The starting design is a 122-residue nanobody that sits across helices and loops of a carboxymuconolactone decarboxylase-like domain-containing protein from Pseudomonadota.

Target: MTMKERLNYWKAAPELVGAVRGVKDAVAASGLEASLIHLVNLRASQINGCSYCVDMHTREARRDGETEQRVHLVSAWRESPLFSERERAAFEWTERLTRISDGPVDDALYARMLEHFSEKDLVSLTVLVGLINTWNRIAVPFRSVHPIIDKENSVAA

Starting binder: AVQLQASGGGFVQPGGSLRLSCAASGFDIDKYDMGWFRQAPGKEREFVSAIEFYGDKTYYADSVKGRFTISRDNSKNTVYLQMNSLRAEDTATYYCAADWDLDAKTSDLLYWGQGTQVTVSS

Co-folded model of the target and the binder:
Amino acid sequence: MTMKERLNYWKAAPELVGAVRGVKDAVAASGLEASLIHLVNLRASQINGCSYCVDMHTREARRDGETEQRVHLVSAWRESPLFSERERAAFEWTERLTRISDGPVDDALYARMLEHFSEKDLVSLTVLVGLINTWNRIAVPFRSVHPIIDKENSVAA
Amino acid sequence: AVQLQASGGGFVQPGGSLRLSCAASGFDIDKYDMGWFRQAPGKEREFVSAIEFYGDKTYYADSVKGRFTISRDNSKNTVYLQMNSLRAEDTATYYCAADWDLDAKTSDLLYWGQGTQVTVSS
Repeated sequence: MTMKERLNYWKAAPELVGAVRGVKDAVAASGLEASLIHLVNLRASQINGCSYCVDMHTREARRDGETEQRVHLVSAWRESPLFSERERAAFEWTERLTRISDGPVDDALYARMLEHFSEKDLVSLTVLVGLINTWNRIAVPFRSVHPIIDKENSVAA
Repeated sequence: AVQLQASGGGFVQPGGSLRLSCAASGFDIDKYDMGWFRQAPGKEREFVSAIEFYGDKTYYADSVKGRFTISRDNSKNTVYLQMNSLRAEDTATYYCAADWDLDAKTSDLLYWGQGTQVTVSS
């Protein structure tokens, strides 16, 4: 079985996909910390089963100083003491909104979010969650293939 | 098998010009930022230039701004570095690289090419 890209969406619709990229740039400029953006992107991508996205966001997180242990525990964040209350709130929000059709976003969760995020930051986080879900819904059906790291191209430093 | 093959290096006098090419195989460069790094003997590898996969925005190290121009031709799956006004301090092995988000701080790159030697001497 050969895993092949089904469609190169950057080539097929560059302006539309570029507009989605523009939202990414706006979120990066929003004031949300980069480490949190990586964790949110990774968690949503795990839920949606986007291997391309999981590979990308894992690598980006590690490049920005995230530990290997924290990266591996994102999928089990509820059972790990390694995440702050702000990070745990962001994970809860991410999961709830990724599965938004499963039920309401209740008042108790909303109130908890405001304990950890300003109104502006909560909107930014919410846009971020929508954005990564959008990327997952592009990359998965079009079968984006994550890079395969070849030891021949990884010369020891 | 993914490969990035840099070529076009050589010997040149100060003030001269060279054009480096980097042909990619095994992946399409239009999903990646592309860039050039260089390493002189006994020195750490340093960032030279990058070009974004979308919008073709370009970035240059301060030491090469105004002298080097990066470009890409996605139809040929190739990235280029035009090097003008070369100086002795530009002597190095030049490597091309690909990454989702390539900038001056990127050290763990997705793909690296074999280097090409540039030697600038009088």

The binder's CDR1 meets the target's Glu5, Asn8 and Lys11, while CDR2 lays aromatic rings against Trp10. CDR3 covers the helical surface from target Tyr52 to Arg63 and reaches the loop at Pro147. Residues are numbered sequentially along each chain, without an antibody scheme.

All structures and outcomes here are computed, and none is measured in a laboratory. Each trial makes its swaps in the incumbent, the best design so far.

The first trial, Y54P, replaces a CDR2 tyrosine that rests against target Trp10 and Gly18. The variant seems, in prediction, to bind about as strongly as the incumbent, which stays. Proline keeps the Trp10 contact and trades Gly18 for Pro14. Salt bridges to target Arg21 and Lys24 appear elsewhere as some aromatic packing disappears, so gains and losses may cancel.

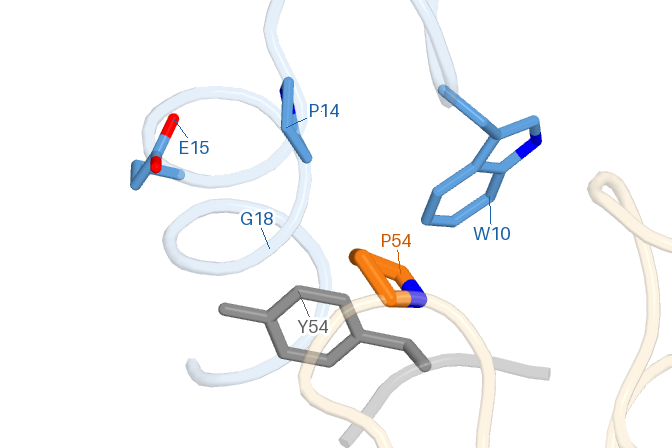
Y54P beside target Trp10, Pro14 and Gly18, with the old side chain gray, the new one orange and target residues blue. Throughout, dashed lines are the polar contacts of just the one model drawn; a bond that most other predictions lack is treated as absent in the text.

D99E lengthens a CDR3 acid that forms a salt bridge with target Arg63. This variant is predicted to bind less tightly and is set aside. It has no reliably modelled position on the target. Since the charge is unchanged, the reach of the carboxylate probably matters.

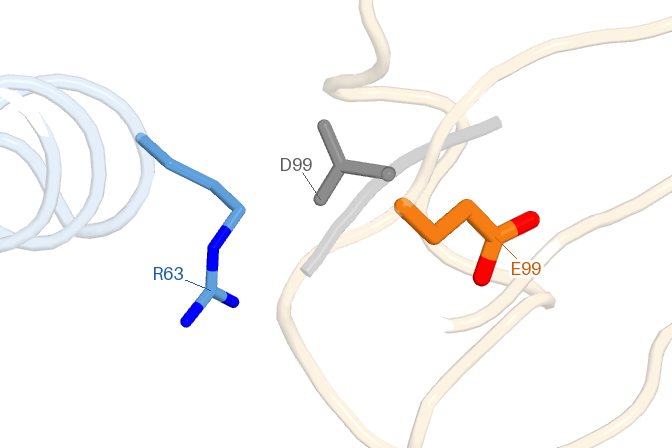
D99E beside target Arg63.

W100M replaces a CDR3 tryptophan that hydrogen-bonds to target Tyr52 and lies against that residue, Asp55, Met56, Arg59 and Pro147. With this swap the binder is expected to bind less avidly, and tryptophan stays. The new placement is uncertain. Methionine is hydrophobic but a poor hydrogen-bond partner, so losing the bond to Tyr52 is one plausible cost.

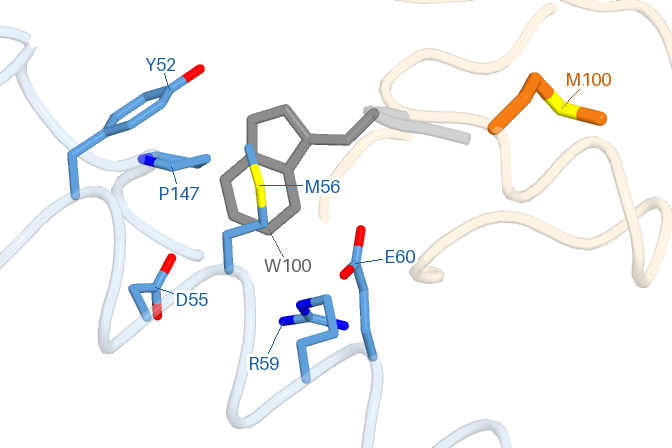
W100M laid onto the incumbent's pose, among target Tyr52, Met56, Arg59 and Pro147.

D108T removes a CDR3 carboxylate paired with target Arg59, at a residue whose backbone hydrogen-bonds to Arg63. The swap weakens predicted binding and is dropped. No dependable arrangement emerges, but a neutral threonine cannot supply the salt bridge, which may account for the decline.

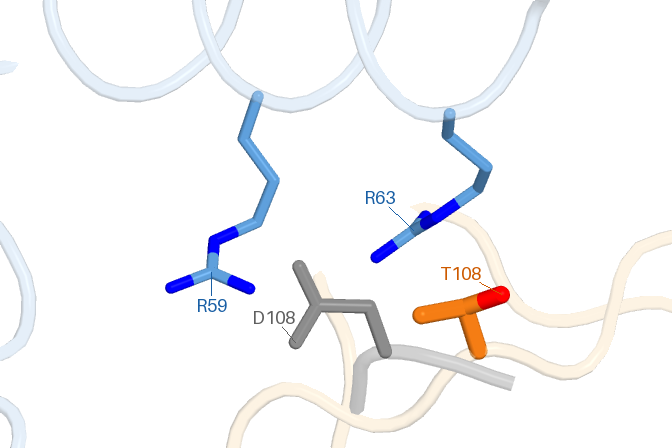
D108T laid onto the incumbent's pose, beside target Arg59 and Arg63.

D99F puts an aromatic ring in place of the aspartate that pairs with target Arg63. It is computed to be strongly detrimental to binding, and aspartate remains. The complex is too uncertain to show new contacts. Phenylalanine changes both shape and charge, which may be why it fares worse than glutamate.

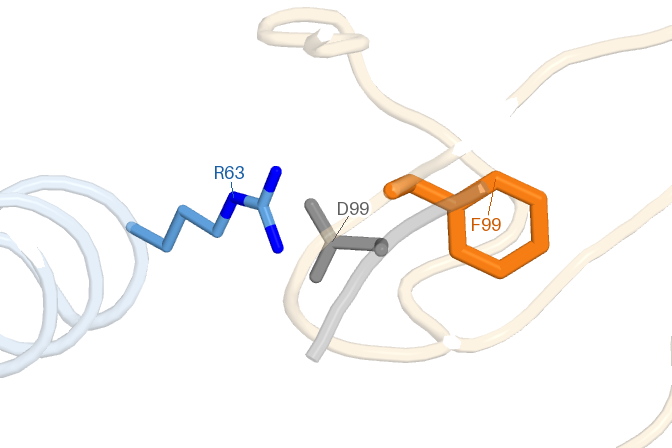
D99F beside target Arg63.

T106Y enlarges a CDR3 threonine that only grazes target Arg63. The modelled variant appears to bind more strongly and becomes the incumbent. Tyrosine now lies against Arg63. An aromatic face is a good partner for an arginine side chain, and the added contact probably explains the gain.

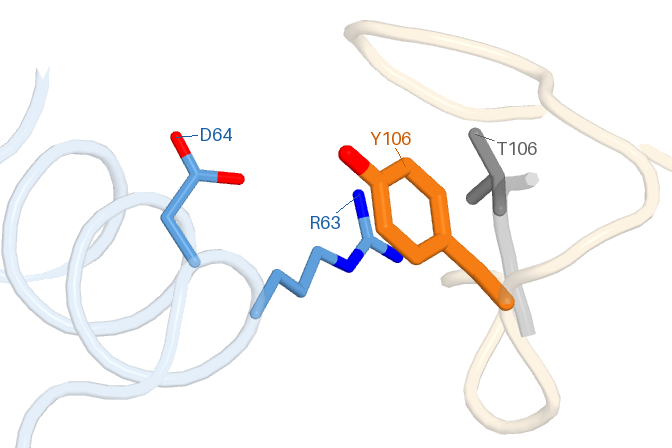
T106Y beside target Arg63 and Asp64.

L109W enlarges another CDR3 residue at the fringe of target Arg63. This variant is predicted to bind less tightly and is not kept. Tryptophan makes no closer contact than leucine does. Elsewhere, salt bridges to target Lys11 and Lys24 form while contacts with Asn8 and Arg21 lapse, a mixture that does not clearly explain the result.

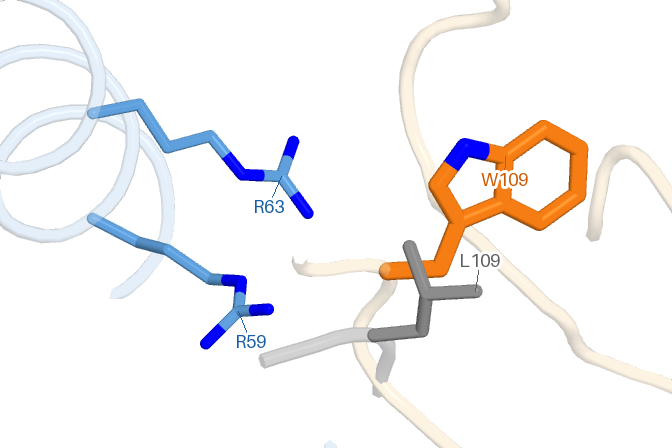
L109W near target Arg59 and Arg63.

K31D reverses the charge of a CDR1 lysine that pairs with target Glu5 and leans on Trp10. With it, the binder is expected to bind much as before, and the incumbent stands. Aspartate still touches Trp10 but puts a negative charge near Glu5, and binder Asp30 loses its hydrogen bond to target Asn8. The original ion pair may contribute little, as is common where water screens charges.

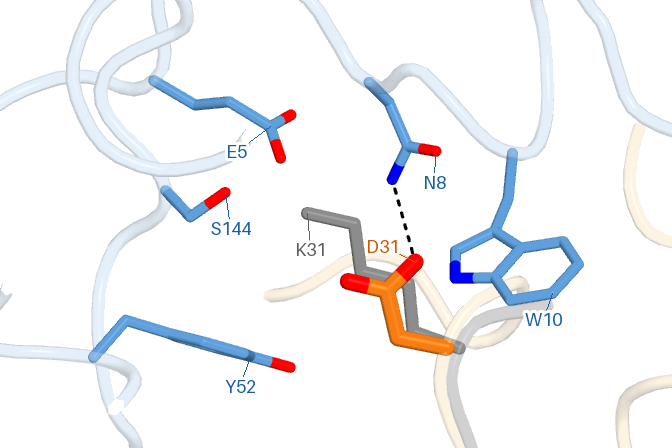
K31D among target Glu5, Asn8 and Trp10.

Y111Q exchanges a CDR3 ring resting on target Pro147 for a flexible amide. The swap greatly weakens predicted binding and is rejected. The binder can no longer be placed with confidence. Aromatic rings fit well against proline, and glutamine probably offers this loop too little surface.

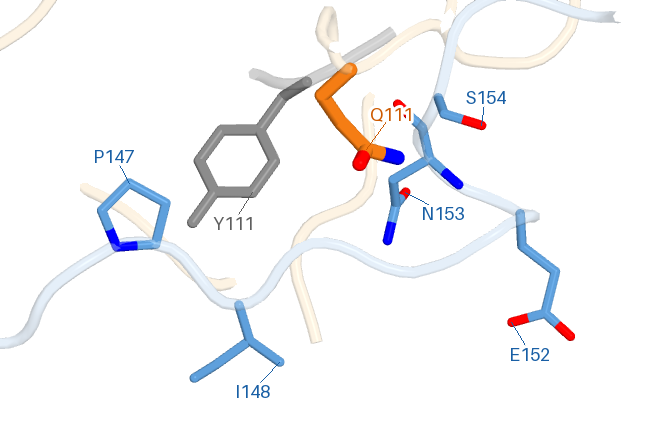
Y111Q laid onto the incumbent's pose, near target Pro147, Ile148 and Asn153.

W100N puts a small amide in place of the tryptophan that spans target Tyr52, Asp55, Met56, Arg59 and Pro147. It is computed to benefit binding and joins Tyr106 in the incumbent. Asparagine hydrogen-bonds to both Tyr52 and Arg59 and touches Met56. Among other shifts, binder Asp30 and Glu52 gain salt bridges to target Lys11 and Arg21, respectively. Taken with the methionine result, this suggests that hydrogen bonding matters more here than hydrophobic bulk.

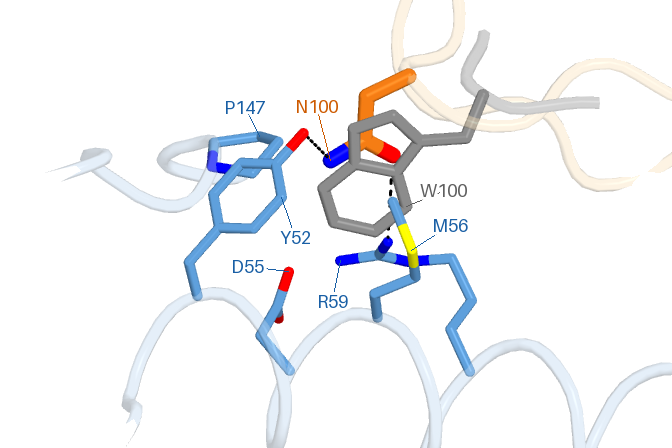
W100N among target Tyr52, Met56, Arg59 and Pro147.

Y54F removes the hydroxyl from a tyrosine that now contacts target Trp10, Pro14 and Gly18 and hydrogen-bonds to the Pro14 backbone. The prediction suggests stronger binding, and the swap is carried forward. Phenylalanine gives up the hydrogen bond, keeps the packing and also reaches Arg21. This patch seems to reward nonpolar contact more than a hydroxyl, which would also fit its earlier tolerance of proline.

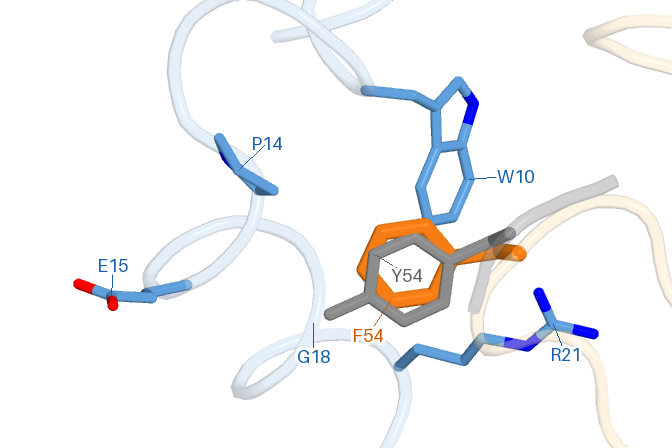
Y54F beside target Trp10, Pro14, Gly18 and Arg21.

Y106R/L110R introduces two arginines into CDR3. Binder Tyr106 lies against target Arg63 and by now hydrogen-bonds to Asp64, while binder Leu110 nestles among Arg59, Pro147 and Ile149. The variant is predicted to bind far less tightly, and neither swap is kept. Both arginines preserve the packing, with Arg106 bonding to the Arg63 backbone and Arg110 pairing with target Asp55. However, they bring positive charge close to Arg63 and Arg59. Repulsion is a likely cause, though the cost cannot be assigned to either swap alone.

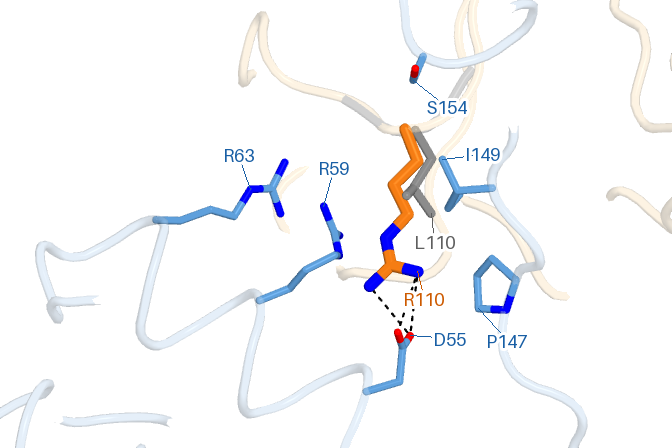
L110R among target Asp55, Arg59, Pro147 and Ile149.

A104L/Y106T enlarges a CDR3 alanine that has no persistent target contact and restores threonine in place of the tyrosine touching target Arg63 and Asp64. With both swaps the binder is expected to bind more avidly, and it becomes the incumbent. Leu104 finds no stable partner on the target, and Thr106 merely brushes Arg63. Binder Asp101 takes over from Asn100 against target Met56, binder Asp108 loses a salt bridge to Arg63, and binder Asp103 approaches the like-charged Asp64. These contacts do not explain the gain. A change in loop conformation is possible, but neither swap can be credited separately.

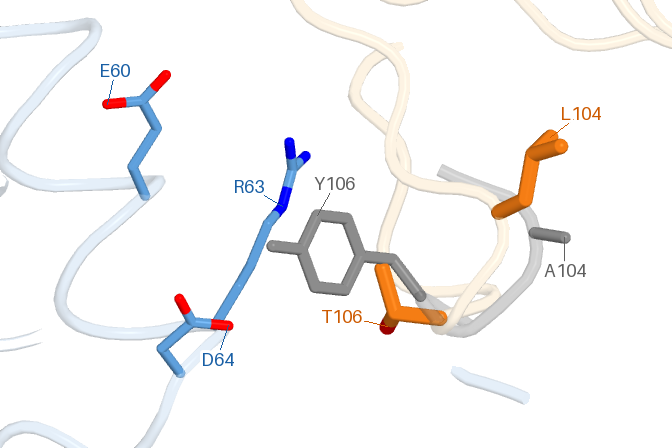
A104L/Y106T with target Glu60, Arg63 and Asp64.

L109F puts a ring in place of the leucine that skims target Arg63. The swap leaves predicted binding about as it is, so leucine stays. Phenylalanine is just as peripheral, and contacts elsewhere are both gained and lost. As with tryptophan, extra bulk here appears to find no useful surface.

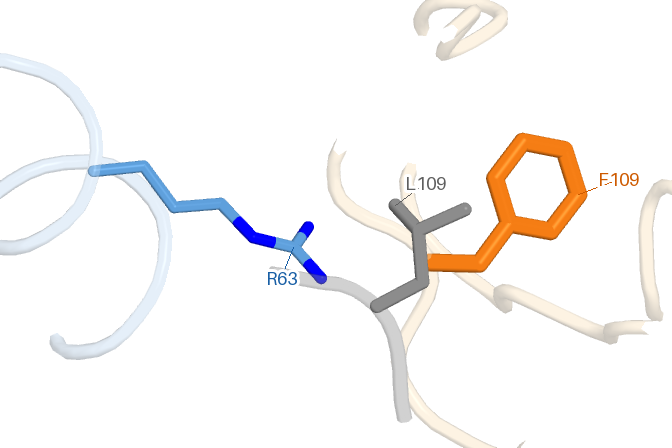
L109F beside target Arg63.

Y111H replaces a tyrosine that now lies against target Ile148 and hydrogen-bonds to its backbone. It is computed to be highly detrimental to binding, and tyrosine is retained. Histidine makes only glancing contact with Pro147 and Ile148, and a new salt bridge from binder Asp99 to target Arg59 does not compensate. Like glutamine, it probably lacks the size and reach to engage this loop.

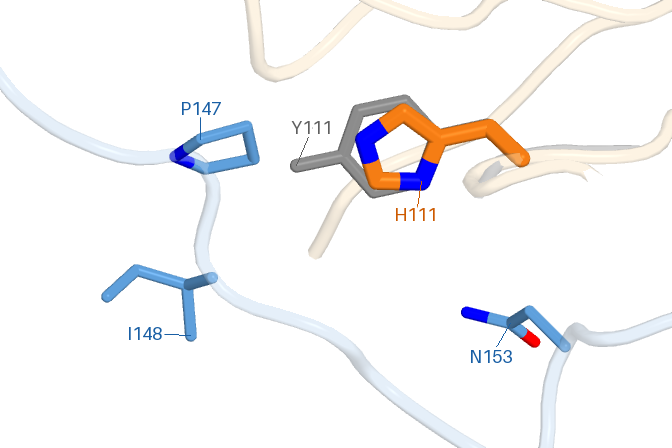
Y111H near target Pro147, Ile148 and Asn153.

The best design overall is Y54F/W100N/A104L, with position 106 back at its original threonine. Its interface is confidently modelled, and it is predicted to bind far better than the starting design.

Final binder: AVQLQASGGGFVQPGGSLRLSCAASGFDIDKYDMGWFRQAPGKEREFVSAIEFFGDKTYYADSVKGRFTISRDNSKNTVYLQMNSLRAEDTATYYCAADNDLDLKTSDLLYWGQGTQVTVSS

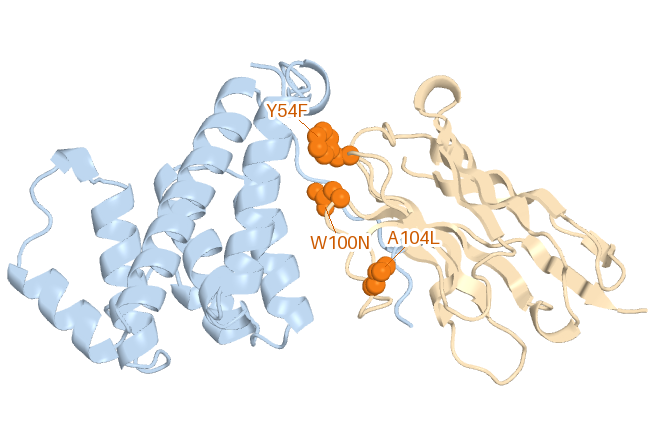
The whole final complex, with the target pale blue, the binder pale orange and the Y54F/W100N/A104L side chains as orange spheres.

Against this target, the predictions favor a CDR3 that meets Arg59 and Arg63 with acidic and polar groups. That means aspartate at binder positions 99 and 108, and asparagine at 100 to hydrogen-bond with target Tyr52 and Arg59. They also favor tyrosine at 111 against the target's Pro147 and Ile148, and phenylalanine at 54 on the patch from Trp10 to Arg21. Binder Leu110 supplies uncharged packing between helix and loop. Leu104 with Thr106 is supported only as a pair, while tyrosine at 106 helps in an earlier background.

The changes to avoid are a longer or aromatic residue at 99, methionine at 100, loss of the acid at 108, a smaller polar residue at 111, and arginines together at 106 and 110. Charge reversal at 31 brings no predicted gain, and added bulk at 109 is neutral at best.